User: The target is fucose-binding lectin II (PA-IIL) from Pseudomonadota: MAKQGVFTLPANISFGVTAYANSQYTETLTVLVDGVSKGTFSGTGANEVSLGHKVFNSGKGAIQVTVSAHGSASDLVSTQVVLGGKANFALLASEDGGDGDYNDCVAILNWAIG

The starting nanobody, numbered sequentially along its chain, is: QVQLVESGGGLVQSGDSLRLSCTASGRTFKFNNMGWYRQAPGKRRELVADILGKNYILYADSVKGRFTISRDNTKDTVYLQMNSLKPEDTAVYYCNAFSFEVMEDYWGKGTQVTVSS

Modelled complex:
């Protein structure tokens, strides 16, 4: 079983993170770089409410993204794709209930930027 | 090669405490994350608690406030203090560790925890 919410990026680059919520609970998405929390996105709402976007430095390249709702860990699914041989995306979705649609928090990581 | 060895499981009564421990051996690389999952008969394996990186901690809703995870970073050992145990906590508890160096999970063989009424 592959670990979800973990990504290896090139070292010392900027990457973007954009997040959305579809939940009555407050969704909190946390980005860890090299095991240290570097920022969070938080909010609630229906219909793909934007939680904003932020830019991070990849440090040594060990990136982990987690989601919690009402103080408890959400179940994650994630993958990484490369488009056109150059455009990198890491995609993540979370489920904090039992309905299994995995849309409670949705995030896109992308690099290179700038 | 890499082995995760759990200890501390057993049969206890409702309201008792248990402390689980898990030590990694067999390799020199360090684990970035260590944690605990459990599986009861007829249920999917679920997260109990996880330590990500240095000290970022997650708990499942069902154990929050009763269980405490901790880690000895010098020994690649993770602990789970389980207080106020309930029959619903009956499960096999699995140690889990993840390494970015190899991008792999490792799992222990599990330790049985049984909580009687």

Reply: Every structure and outcome here is computed, not measured in an experiment.

User: What does D105Q do? This CDR3 aspartate rests against the target's K3.

Reply: Predicted affinity falls. Q105 keeps that contact and hydrogen-bonds to the K3 backbone, but the binder's F98 and F100 lose target K3 and V6, respectively. Giving up a negative charge near lysine may also cost something. The starting design remains the template for further swaps.

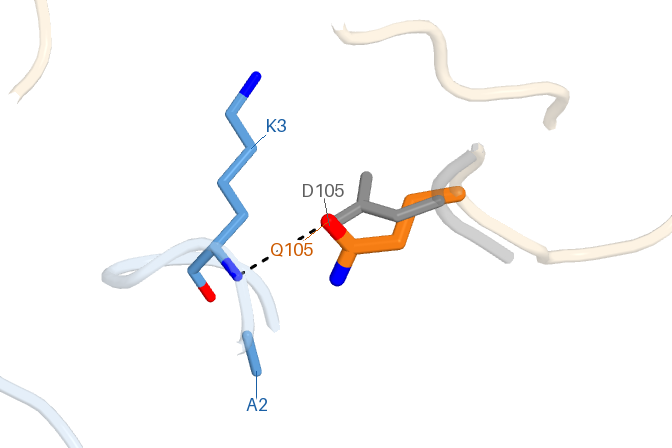
D105Q near target A2 and K3, with the old binder overlaid on the new pose; the old side chain is gray, the new orange and target residues blue. In every panel, a dashed line is a polar contact in that particular model; the discussion ignores those that don't recur across predictions.

User: And N33K in CDR1, where asparagine hydrogen-bonds to target Q64?

Reply: The candidate ranks far worse, with no reliable binding pose. A long, positive side chain may be unwelcome so close to target K3.

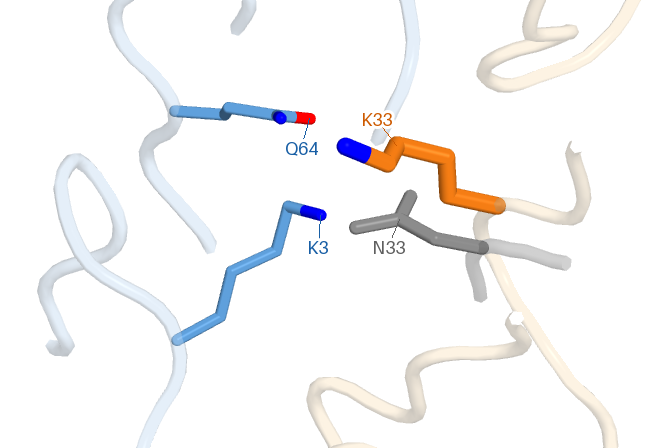
N33K with target K3 and Q64.

User: F100 in CDR3 lies against target V6, A62 and I63. What about F100I?

Reply: Computed binding goes down. I100 meets target D34 and K60 instead, and the binder's F98 loses target K3. The smaller, branched side chain probably cannot cover the ring's hydrophobic patch.

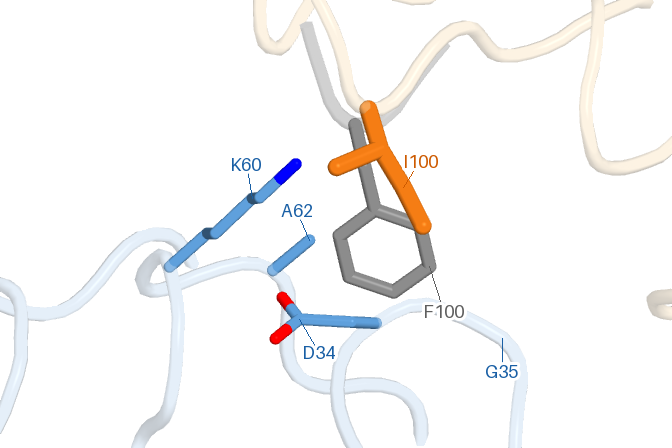
F100I with target D34, G35, K60 and A62, the old binder overlaid on the new pose.

User: Y59 in CDR2 makes a backbone-to-backbone hydrogen bond with target A73. How does Y59L fare?

Reply: It ranks about the same, so the template stands. L59 only grazes target G71, S72 and A73, suggesting that neither the ring nor that bond is decisive.

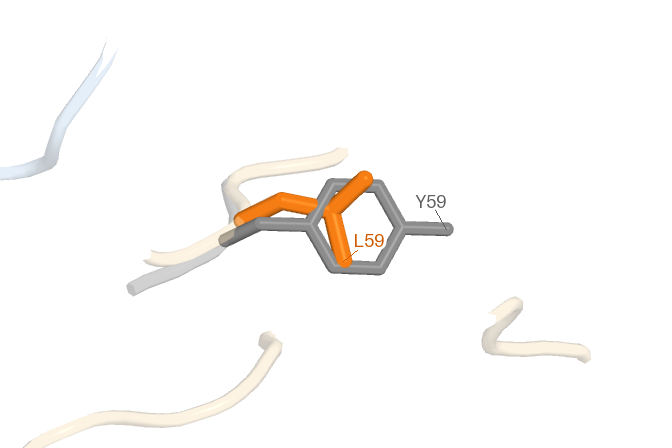
Y59L, with no target residue close enough to draw.

User: Suppose G53R and D105E come together. G53 in CDR2 skims target G35, and D105 touches target K3.

Reply: The calculation strongly disfavors the pair and finds no dependable pose. Arginine may be too bulky for the glycine's place, but the two effects cannot be separated.

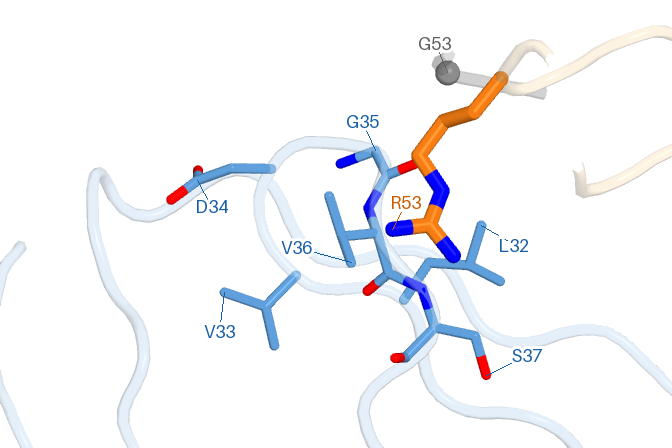
G53R overlaid on the earlier design's pose, with target L32, V33, D34, G35, V36 and S37.

User: What about Y59D with F100W? The old residues hold target A73 by its backbone and cover target V6, A62 and I63, respectively.

Reply: Predicted affinity falls sharply, and the pose is uncertain. Tryptophan could overcrowd the patch, or the new charge could disturb CDR2; either swap might be responsible.

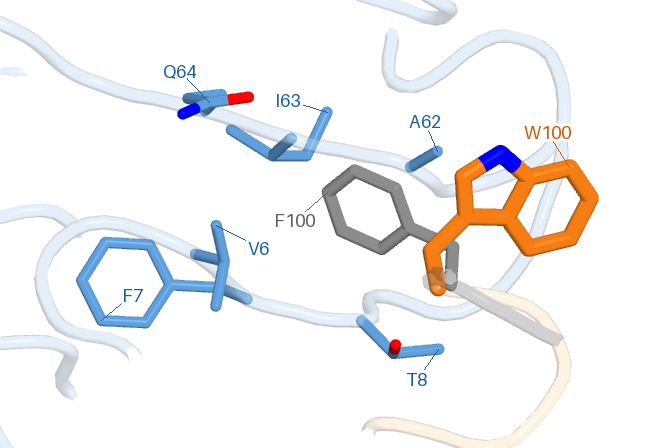
F100W overlaid on the earlier design's pose, with target V6, F7, T8, A62, I63 and Q64.

User: What happens with N33P, replacing the asparagine bonded to target Q64?

Reply: Computed binding goes up, and this becomes the template. P33 nestles against target K3, while the binder's M103 picks up target F7. Framework residues D61 and K64 gain contact with target H70 and G71, though D61 loses a backbone bond to target S72. Compact, uncharged proline may suit the lysine's hydrocarbon stem and steady CDR1.

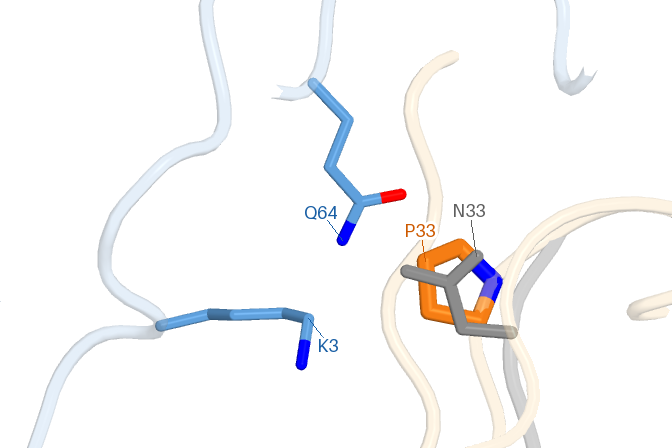
N33P with target K3 and Q64.

User: How about L58I with N96D? L58 in CDR2 sits on target T66 and A73, and N96 in CDR3 brushes target K3.

Reply: This candidate ranks worse. D96 forms a salt bridge with target K3, but I58 retains only target A73, and the binder's W107 leaves target M1. The bridge may not repay the lost packing, though neither swap is isolated.

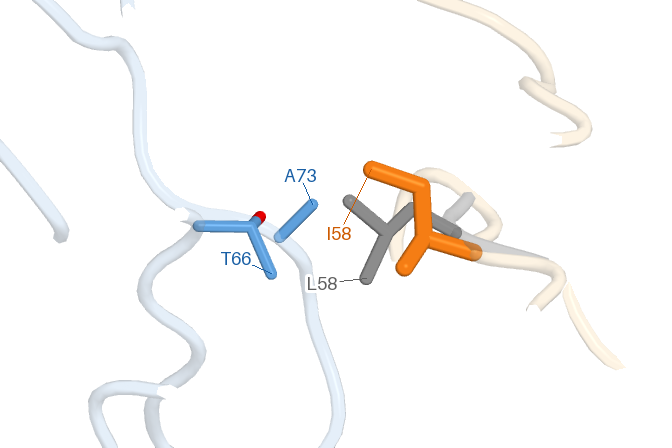
L58I with target T66 and A73.

User: F100 now touches target V6, A62, I63 and Q64. What does F100Y do?

Reply: It is predicted to diminish binding greatly. Y100 stays on target A62 and hydrogen-bonds to the I63 backbone, but leaves V6 and Q64, while the binder's L52 loses target T66. In this template, accommodating the hydroxyl seems to cost nonpolar contact.

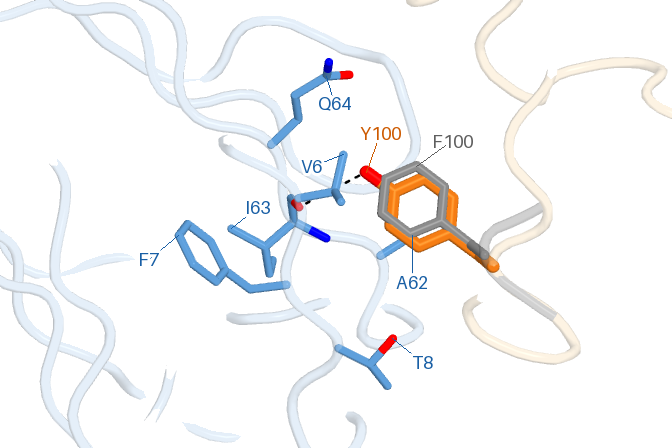
F100Y with target V6, F7, T8, A62, I63 and Q64.

User: And L52I, at the CDR2 leucine that leans on target T66?

Reply: Predicted affinity rises, so L52I joins N33P in the template. I52 fits against target L32 and Q64, and the binder's Y56 now packs against target T66 and hydrogen-bonds to it. Branching nearer the backbone may suit this strand surface and leave room for the tyrosine, outweighing lost contacts with target H70 and M1.

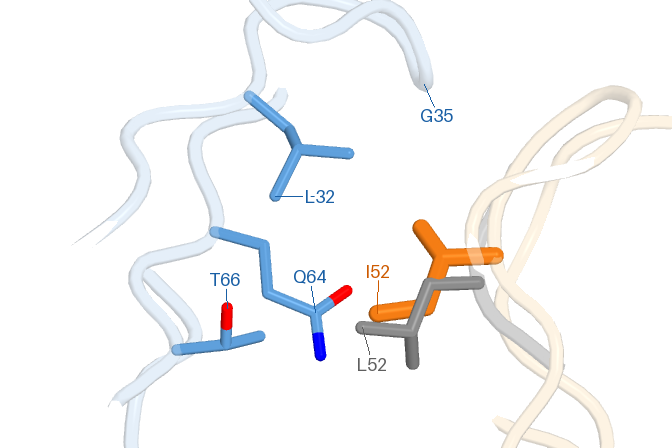
L52I with target L32, G35, Q64 and T66.

User: What of Y56E plus M103L? Y56 in CDR2 covers target T30, L32 and T66, hydrogen-bonding to both threonines. M103 in CDR3 spans target V6, F7 and T8.

Reply: Together they rank far worse. E56 hardly reaches target L32, L103 touches target T8 and A62, and the binder's F100 slips off target V6 and I63. Trading a broad ring for a charge is a plausible cause, but M103L may contribute.

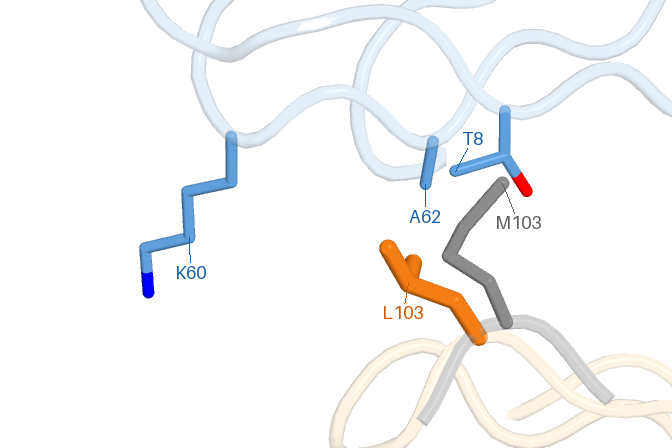
M103L with target T8, K60 and A62, the old binder overlaid on the new pose.

User: T28 in CDR1 has no lasting contact with the target. Does T28S matter?

Reply: Computed binding is essentially unchanged, and the template keeps threonine. Serine makes no stable contact either, so the missing methyl probably matters little.

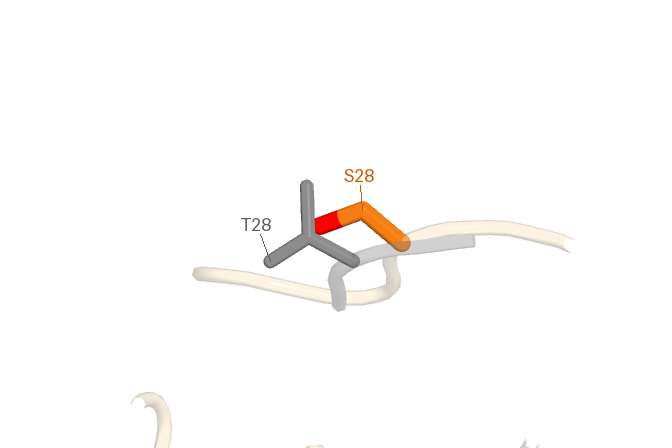
T28S, with no target residue near enough to show.

User: How does G53S fare, at the glycine skimming target G35?

Reply: The calculation disfavors it. S53 still only skims that residue, while the binder's P33, I52 and Y56 lose packing with target K3, Q64 and T66, respectively. Even a small side chain may alter a loop shape that glycine permits.

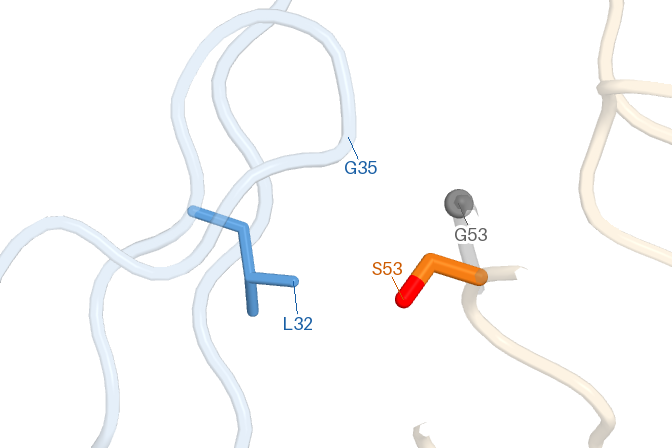
G53S with target L32 and G35.

User: Consider P33A with Y56I. P33 touches target K3, and Y56 engages target T30, L32 and T66.

Reply: Predicted affinity falls steeply. A33 has no persistent contact, and I56 keeps only target L32. Isoleucine cannot supply tyrosine's hydrogen bonds, and alanine offers less surface than proline, so both may play a part.

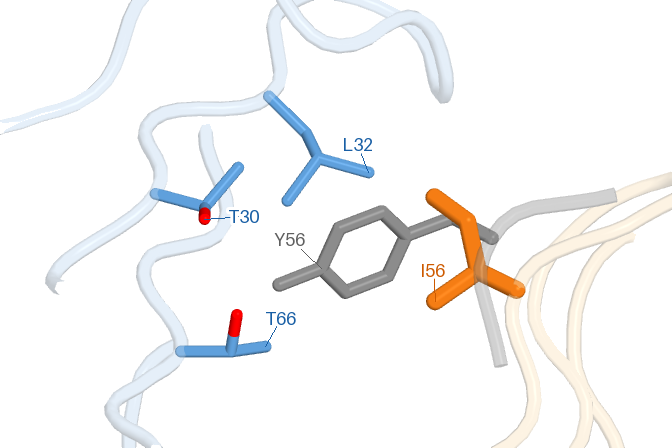
Y56I with target T30, L32 and T66.

User: What about L58D, where leucine lies across target T66 and A73?

Reply: Computed binding goes down a long way. D58 reaches only target A73. Aspartate probably loses hydrophobic contact and pays for shedding water without gaining a charged partner.

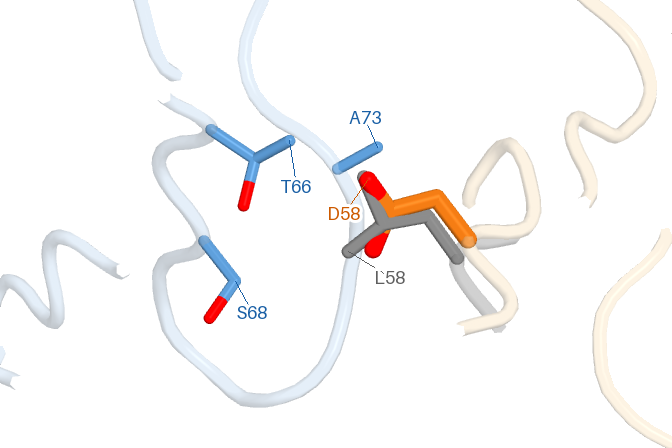
L58D with target T66, S68 and A73.

User: And G53S with D105W? G53 lightly touches target G35, while D105 rests on target K3 and hydrogen-bonds to its backbone.

Reply: The pair ranks worse, and the pose moves. S53 still grazes target G35. W105 covers target K3 and V6 without the hydrogen bond, while the binder's P33 and F98 lose K3. Since G53S is disfavored alone, tryptophan's own effect is unclear.

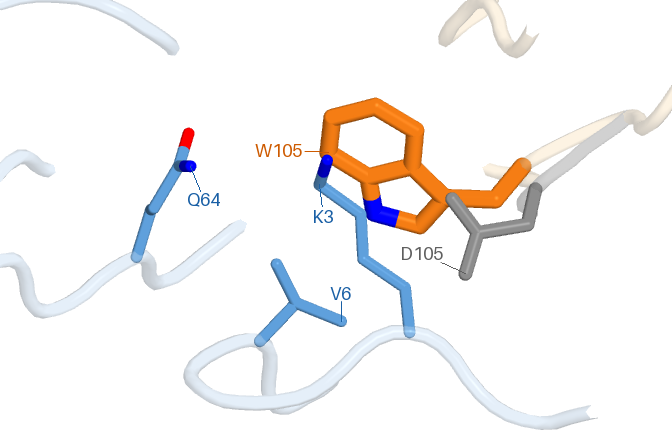
D105W with target K3, V6 and Q64, the old binder overlaid on the new pose.

User: F98 in CDR3 presses against target K3 and V6. What does F98D do?

Reply: It is predicted to diminish binding severely, leaving no trustworthy pose. Valine and the lysine's stem likely need a broad nonpolar partner more than a negative charge.

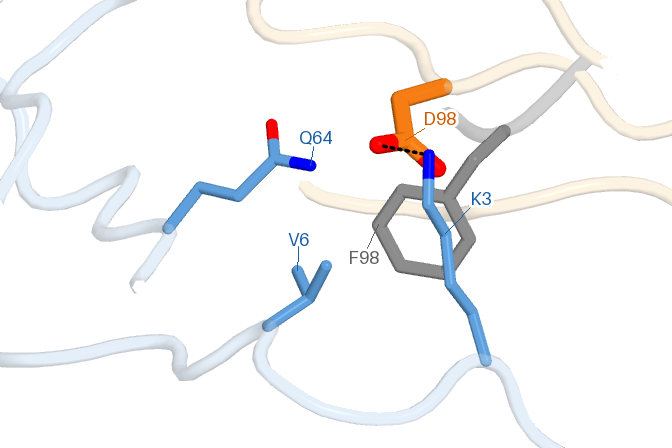
F98D with target K3, V6 and Q64.

User: What if Y56I comes with L58F? Y56 holds target T30, L32 and T66, and L58 touches target T66 and A73.

Reply: That candidate ranks far worse. I56 meets target L32 and S37 without hydrogen bonds, and F58 keeps T66 but loses A73. A ring at 58 apparently does not replace the one at 56, although the separate costs are unknown.

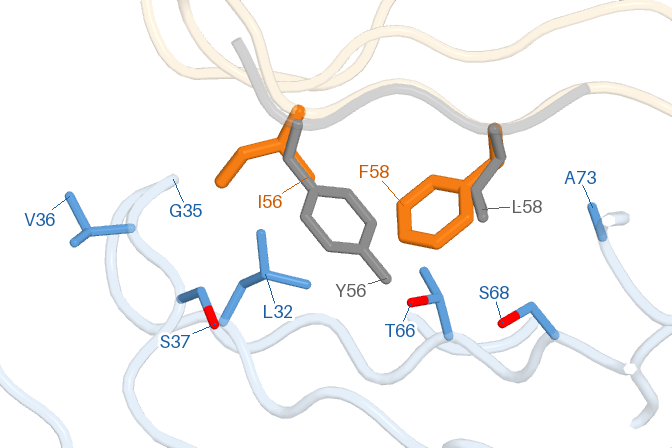
Y56I and L58F with target L32, G35, V36, S37, T66, S68 and A73.

User: How about F100Y with D105E? F100 covers target V6, A62 and I63, and D105 touches target K3 and bonds to its backbone.

Reply: The calculation favors this pair, making it the template. Y100 lies against target G35 and A62 and hydrogen-bonds to Q64, which the binder's I52 no longer touches. E105 stays against target K3, without the backbone bond. F100Y alone is strongly disfavored before L52I, so I52, E105 or both may help the tyrosine find a better placement. Neither new swap can take sole credit.

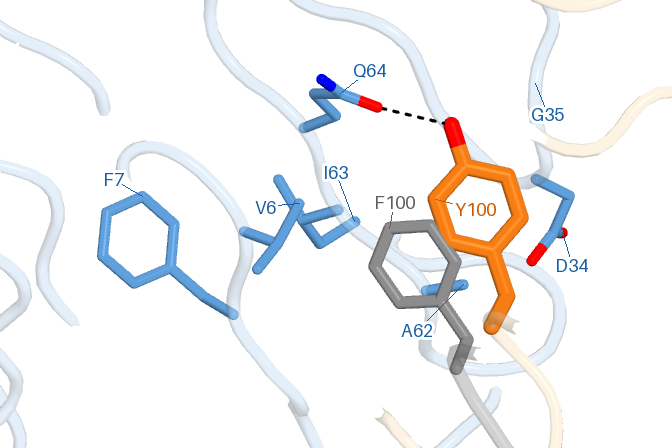
F100Y with target V6, F7, D34, G35, A62, I63 and Q64.

User: Which design is best overall?

Reply: The one carrying N33P, L52I, F100Y and D105E, which ranks far better than the start and has a confidently predicted interface: QVQLVESGGGLVQSGDSLRLSCTASGRTFKFNPMGWYRQAPGKRRELVADIIGKNYILYADSVKGRFTISRDNTKDTVYLQMNSLKPEDTAVYYCNAFSYEVMEEYWGKGTQVTVSS

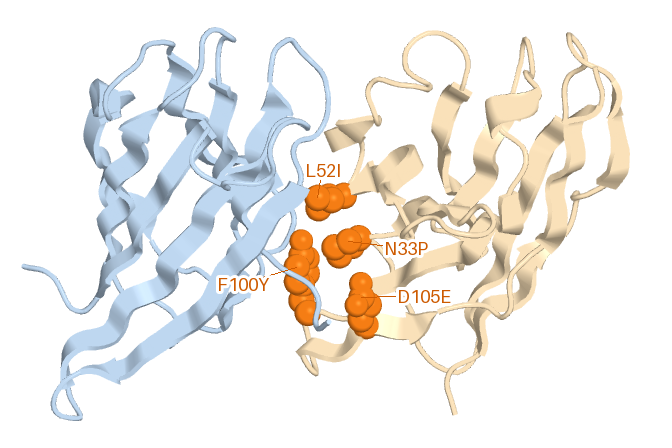
The final complex, with the target pale blue, the binder pale orange and side chains that differ from the start as orange spheres.

User: What does this target want from a binder?

Reply: The predictions favor close, largely nonpolar packing with a few well-placed hydrogen bonds. Around target K3 and V6, they favor compact proline at binder position 33 and phenylalanine at 98, with M103 beside target F7. At 100 they favor phenylalanine against target A62, or tyrosine bonded to target Q64 when I52 and E105 are present. Position 105 is acidic in every template.

Across target T30, L32, T66 and A73, they favor branched isoleucine at binder position 52 and leucine at 58, with glycine at 53. Tyrosine at 56 offers both a ring and a hydroxyl, and every candidate replacing it ranks far worse, though each carries another swap. The binder's D61 and K64 add hydrogen bonds to target S72 and G71, while positions 28 and 59 tolerate serine and leucine, respectively.

The predictions argue against lysine at binder position 33, aspartate at 58 or 98, isoleucine at 100 and even a small side chain like serine at 53. They also caution against trading established packing for a new hydrogen bond or salt bridge without checking how the neighbors respond.